Scientist: How does a nanobody grip a mostly helical surface where hydrophobic side chains lie among acidic and basic ones? The target is a bacterial DUF86 domain-containing protein.

Target: MPRNEDAIRLRHMLEAARAARGYVGSKTREDFFKDNQCRDAVVRCIEVIGEAASRLSQECQTEFPQIPWKNIISMRNRLIHAYYDINIDTVWSTVTEDLPPLITELEKIL

Starting nanobody: EVQLVESGGGLVQTGDSLRLSCAASGSSIFIYPMAWFRQAPGKQRELVARVTNSDSTEYADFAKVRFTISRDTAKQTVYLQMSSLRPEDTAVYYCAVSPFREDYWGQGTQVTVSS

Co-folded model of the target and the binder:
């Protein structure tokens, strides 16, 4: 079980990841590409995930090396820097392919 | 910090078999799908096969009868078993993973199939 502060941050990651998955729901890729509001909400969730990950202790990241901490944090940074030029396919692939395995691993930890 | 190293390529004849190996280090990548791609001279890199952390597989049409992708979690290694090789399979074969849309590629291993 992680330390109290790290556990809170891990829980924020899990909740944001679940929220992003929920916002997408059963939408097709085409529906997602047309729904600006959903996309903005998903992007915000991915940013929350990355910020929480960046605040984890090094000890926590070392304890759970199966989670790609560096890549998660890097995704947040890329989304912030690309605000007006966000690649919608990148966001779609993140929510559909990257978040489900992360949720599974976070559930094992918490 | 993620490193992928392919091995097992070589010169073989039509009809031969080869097993390619991809050793992964950096360890955080095995919860994500890993894949083999290939690139023949003058052509674009194309997917050969993918395998998930739950051993679900996906194959390109040219590969689904003759090739098998698998993984060994203990060795952190992904394999591509290639059977009934043809000259058309001649290419550099690459191992890949893309956690959070950040691509990592190995250096590739050459497979050459003579007629």

Colleague: It has to cover the hydrophobic parts while giving polar groups partners. The structures and binding effects here are predictions, not experimental findings. Numbering is sequential along each chain, and all mutations are in the binder.

Scientist: In CDR3, Phe100 sits among the target's Pro68, Ile72, Met75 and Leu99, while Glu102 and Tyr104 hydrogen-bond to target Asn71. Does F100I+E102G+Y104W do anything to binding?

Colleague: Yes, it is predicted to weaken it greatly, leaving no reliable pose. Losing the ring and two polar contacts together may be too much.

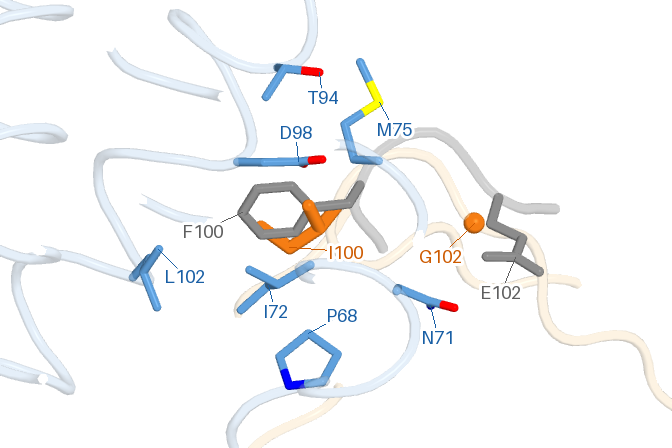
F100I and E102G near target Pro68, Asn71 and Ile72, with old side chains gray, new ones orange and target residues blue. Each close-up shows one of several predicted models, with close polar atoms joined by dashes; only those that persist from model to model count as bonds in the text.

Scientist: Thr52 and Asn53 in CDR2 make no lasting contact. How does T52R+N53S change affinity?

Colleague: It raises predicted affinity, so this candidate becomes the parent sequence. Arg52 lies against target Glu97, and Ser53 hydrogen-bonds to that glutamate's side chain and backbone. This probably anchors CDR2, although binder Arg101 loses its salt bridge to Glu97.

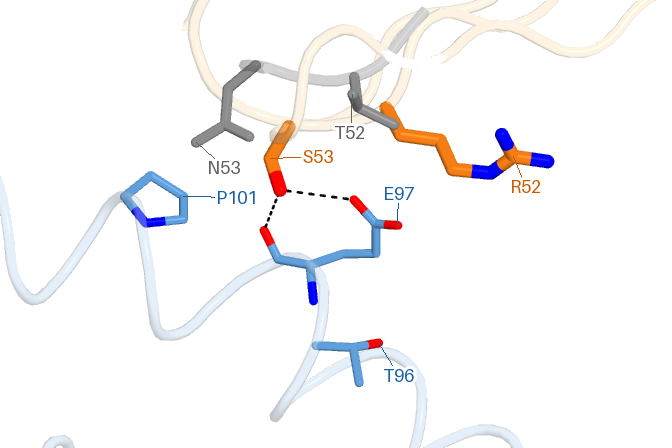
T52R and N53S near target Glu97 and Pro101, with the old binder overlaid on the new pose.

Scientist: Pro99 touches target Pro68 and Asn71. Arg101 lies against target Met75 and Thr90 and pairs with Asp98. Should I expect P99V+R101G to boost binding?

Colleague: No, expect little change, so the parent stays. Val99 keeps the proline's contacts. Glycine gives up the salt bridge, but binder Glu102 forms one with target Arg78, perhaps compensating.

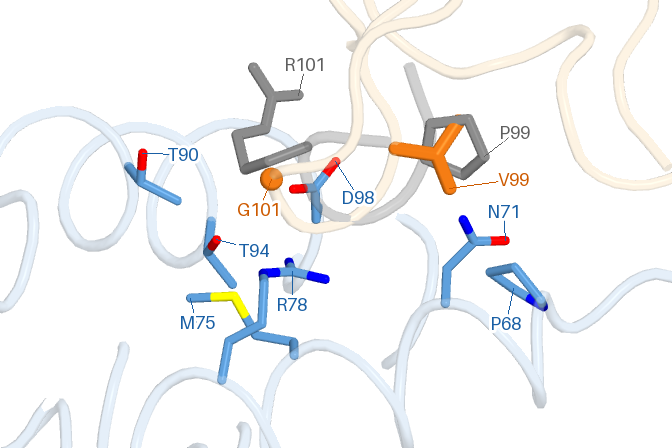
P99V and R101G near target Pro68, Arg78 and Asp98.

Scientist: Ile31 in CDR1 touches target Pro101 and Glu105, while Asp103 has no steady partner. Does I31V+P99V+R101G+D103T weaken or strengthen the grip?

Colleague: It strengthens the modelled grip, and all four are carried forward. Val31 keeps only target Pro101, Thr103 stays unengaged, and the Arg78 salt bridge appears again. The comparison points to I31V, D103T or both, though their contacts don't explain why.

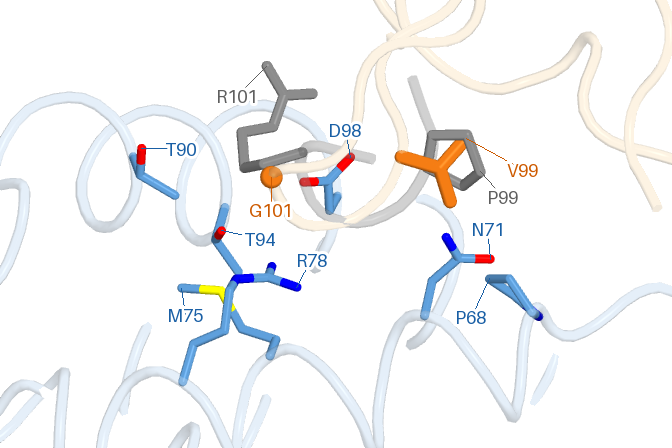
P99V and R101G beside target Asn71, Arg78 and Asp98.

Scientist: Arg52 rests on target Glu97, and Tyr104 bonds to target Asn71. Is R52Y+Y104L likely to strengthen binding?

Colleague: No, it is predicted to weaken it. Tyr52 still touches Glu97 but lacks a complementary charge, and Leu104 loses the hydrogen bond. Either could be responsible.

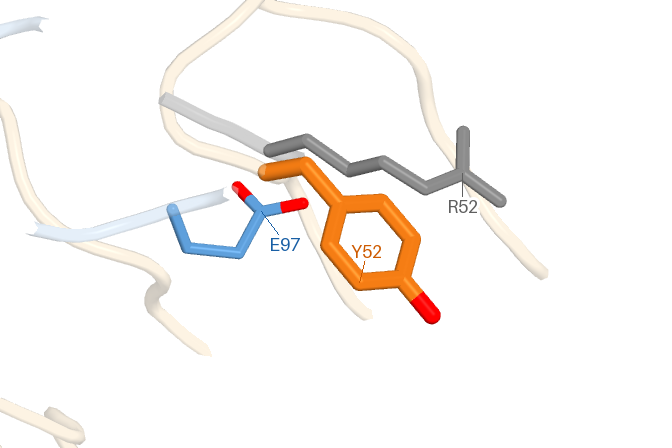
R52Y beside target Glu97.

Scientist: Ser53 bonds to target Glu97, Ser98 and Gly101 only graze the target, and Glu102 pairs with its Arg78. Does S53E+S98D+G101T+E102L affect binding?

Colleague: Yes, predicted binding falls sharply. Thr101 gains a hydrogen bond to Arg78, but Leu102 loses the salt bridge and Glu53 loses serine's bonds. Adding two carboxylates near target Glu97 and Asp98 probably hurts too.

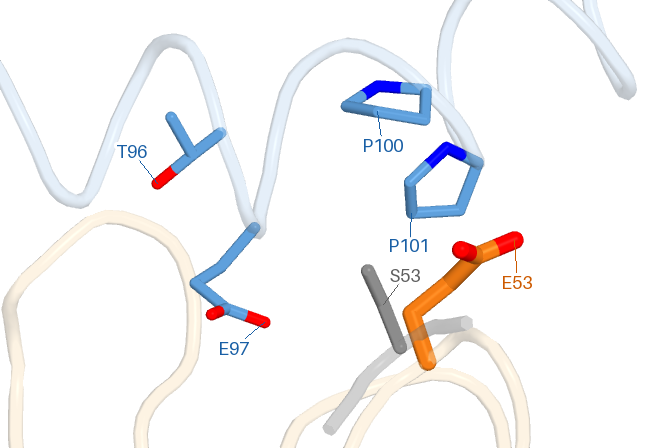
S53E near target Glu97 and Pro100.

Scientist: Tyr32 covers target Pro68, Asp98 and Pro101, Pro33 and Arg52 touch target Glu97, and Phe100 fills the hydrophobic patch. How does Y32H+P33N+R52N+F100V change affinity?

Colleague: Predicted affinity drops steeply. Asn52 hydrogen-bonds to Glu97, but Asn33 hardly reaches it, His32 retains only Pro101, and Val100 misses target Pro68, Thr94, Leu99 and Leu102. The smaller side chains probably cover too little.

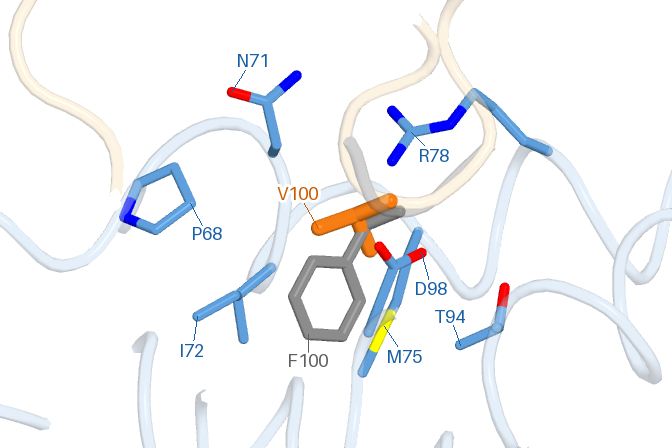
F100V among target Pro68, Ile72 and Met75.

Scientist: Ser28 touches target Gln66, while Pro33, Phe100 and Tyr104 hold the same contacts. Should I expect a boost from S28P+P33W+F100T+Y104E?

Colleague: No, expect a large decline, with no dependable pose. Small, polar threonine seems ill suited to the hydrophobic patch, though any of the four could contribute.

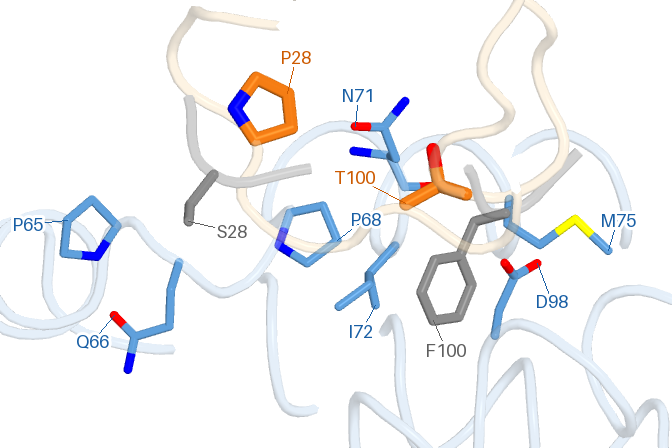
S28P and F100T overlaid on the parent's pose, near target Gln66, Pro68 and Ile72.

Scientist: Tyr32 and Phe100 both touch target Asp98, Ser98 skims it, and Ser53 holds target Glu97. Would Y32F+S53N+S98R+F100V loosen or tighten the grip?

Colleague: It loosens the computed grip considerably. Arg98 gains a salt bridge to Asp98, but Phe32 and Val100 lose that residue, and Asn53 leaves Glu97. The new charge pair apparently cannot cover those losses.

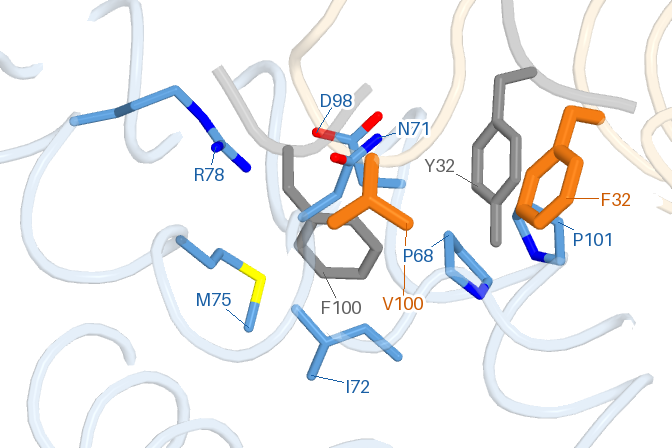
Y32F and F100V near target Pro68, Asp98 and Pro101.

Scientist: Tyr32 spans two target prolines, and Gly101 sits lightly by target Thr90 and Asp98. Is Y32L+G101D likely to strengthen binding?

Colleague: No, weaker binding is predicted. Asp101 hydrogen-bonds to Thr90, but Leu32 loses both prolines. Aromatic rings stack well on proline, which may explain the cost, as may placing another acid near Asp98.

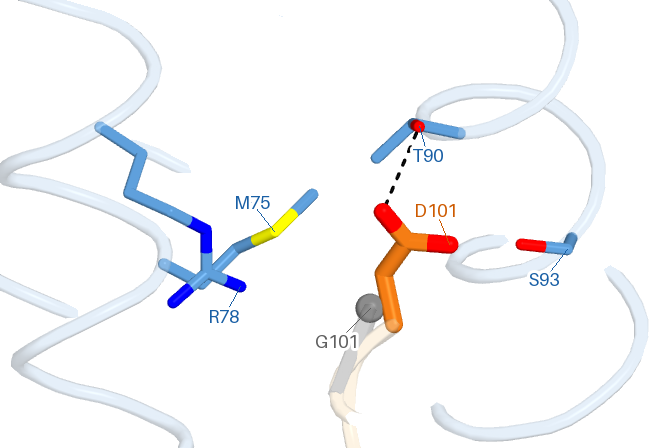
G101D near target Arg78 and Thr90.

Scientist: Phe30 in CDR1, and Asp55 and Ser56 in CDR2, have no stable target contacts. Does F30M+D55G+S56R do anything at all?

Colleague: Not really, it is predicted to be neutral and isn't kept. The replacements also stay clear of the target, though binder Arg52 gains a salt bridge to target Glu97.

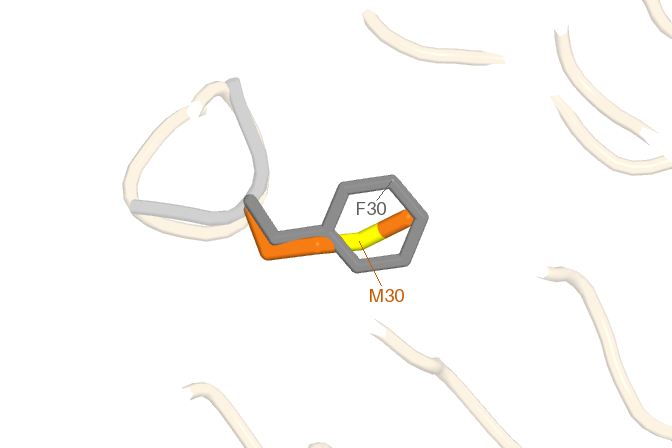
F30M, with no target residue close enough to draw.

Scientist: Met34 has no steady contact either. How does F30M+M34N+S56R change affinity?

Colleague: It raises computed affinity and becomes the parent sequence. None of the three engages the target, and the Arg52 salt bridge also appeared in the neutral candidate, so contacts don't explain it. Either M34N helps or D55G was masking a gain.

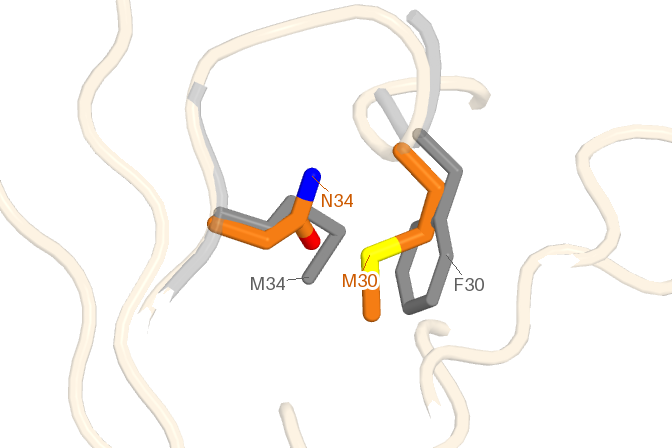
F30M and M34N, with no target residue near enough to show.

Scientist: Ser53 holds target Glu97, Phe100 contacts target Ile72 and Leu99, and Tyr104 bonds to target Asn71. Should I expect S53T+F100R+Y104H to improve binding?

Colleague: No, expect a severe decline, and no pose can be trusted. One plausible cause is putting a positive charge into a hydrophobic patch beside target Arg78.

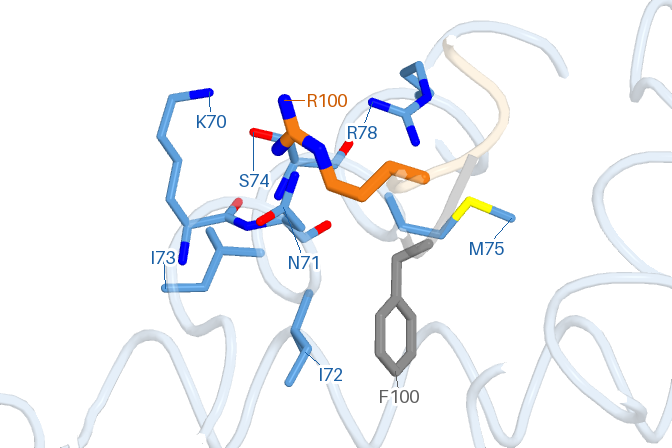
F100R overlaid on the parent's pose, near target Ile72, Met75 and Arg78.

Scientist: Tyr32 and Phe100 share target Pro68, Ser53 bonds to target Glu97, and Ser98 brushes target Asp98. What does Y32T+S53I+S98L+F100A do to the grip?

Colleague: It is predicted to weaken it drastically, again without a credible pose. Two rings and serine's hydroxyl go together, probably undermining both packing and hydrogen bonding.

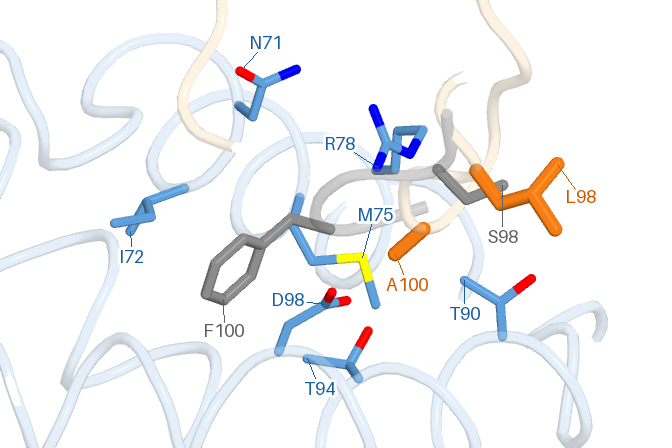
S98L and F100A overlaid on the parent's pose, near target Ile72, Thr94 and Asp98.

Scientist: Val99 touches target Pro68 and Asn71, with Tyr32 on the prolines and Ser53 on Glu97. Is Y32I+S53H+V99Y likely to strengthen binding?

Colleague: No, the prediction is much weaker. Ile32 loses contact, Tyr99 keeps only Pro68, and His53 retains just its backbone's hydrogen bond to Glu97. Histidine may be too bulky to bond as serine does.

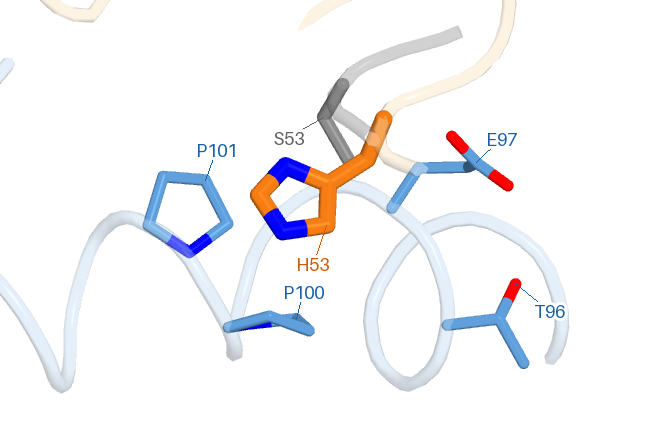
S53H near target Glu97, Pro100 and Pro101.

Scientist: Arg52 and Glu102 form salt bridges with target Glu97 and Arg78, Pro33 touches Glu97, and Val99 touches target Pro68. Does P33T+R52D+V99P+E102R alter binding?

Colleague: Yes, modelled binding weakens greatly. Thr33 and binder Arg50 engage Glu97, but Asp52 brings a like charge close, and Arg102 scarcely meets Arg78. The charge reversals are the likeliest cause, since Pro99 was tolerated earlier.

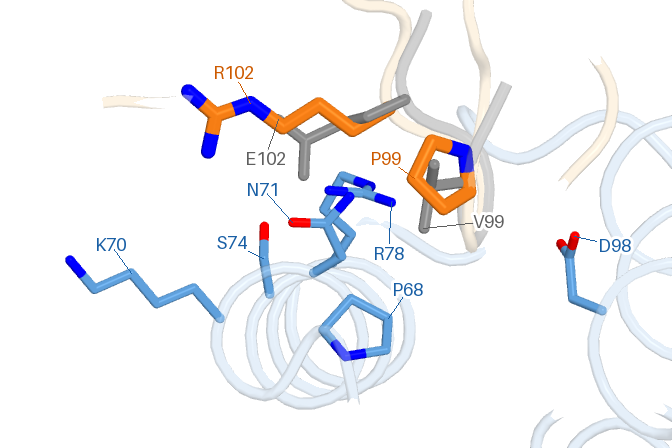
V99P and E102R near target Pro68, Asn71 and Arg78.

Scientist: Ser28 touches target Gln66, and Tyr32 and Phe100 meet target Pro68 and Asp98. How does S28E+Y32W+F100L change affinity?

Colleague: It lowers predicted affinity substantially. Glu28 pairs with target Lys108 but approaches the like-charged Glu105. Trp32 keeps tyrosine's contacts, while Leu100 loses target Pro68, Thr94, Leu99 and Leu102. That suggests hydrophobicity alone cannot replace the phenyl ring.

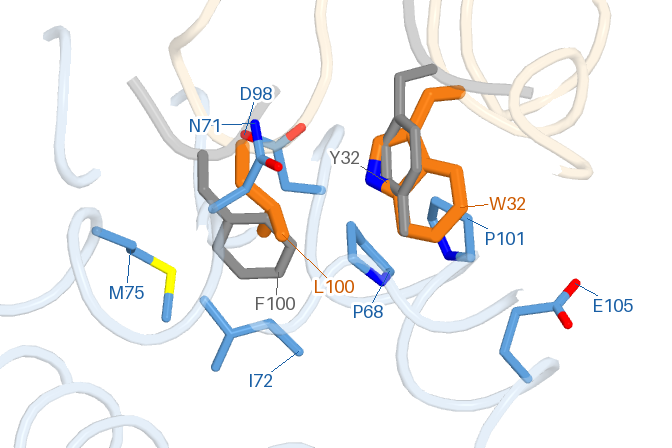
Y32W and F100L near target Pro68, Ile72 and Pro101.

Scientist: Which candidate comes out best?

Colleague: The one carrying F30M+I31V+M34N+T52R+N53S+S56R+P99V+R101G+D103T, which has a confident modelled interface and is predicted to bind far better than the start.

Its sequence: EVQLVESGGGLVQTGDSLRLSCAASGSSIMVYPNAWFRQAPGKQRELVARVRSSDRTEYADFAKVRFTISRDTAKQTVYLQMSSLRPEDTAVYYCAVSVFGETYWGQGTQVTVSS

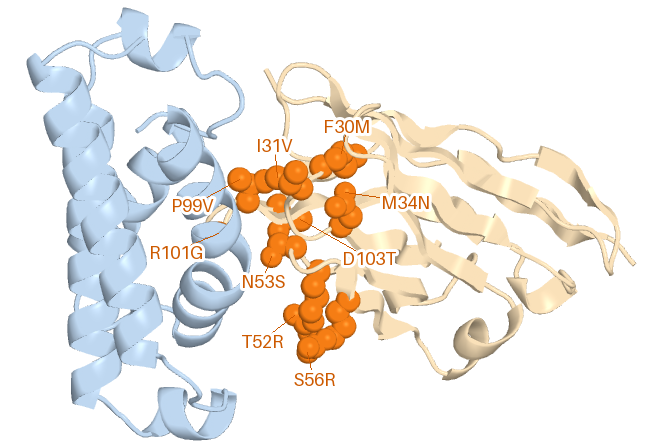
The final complex, with the target pale blue, the binder pale orange and side chains that differ from the start as orange spheres.

Scientist: What does this target want from a binder?

Colleague: The predictions favor Phe100 in the target's hydrophobic patch around Pro68, Ile72 and Leu99, with aromatic Tyr32 across target Pro68 and Pro101. Target Glu97 suits positive Arg52 and small, hydrogen-bonding Ser53. Acidic Glu102 complements target Arg78 and joins Tyr104 in bonding to target Asn71. Binder position 99 accepts proline or valine, and with valine there, 101 can be glycine.

They disfavor smaller or charged replacements for Phe100, nonaromatic ones for Tyr32, bulkier ones for Ser53, and like charges facing Glu97 or Arg78. Because the mutations came in groups, each preference remains an inference.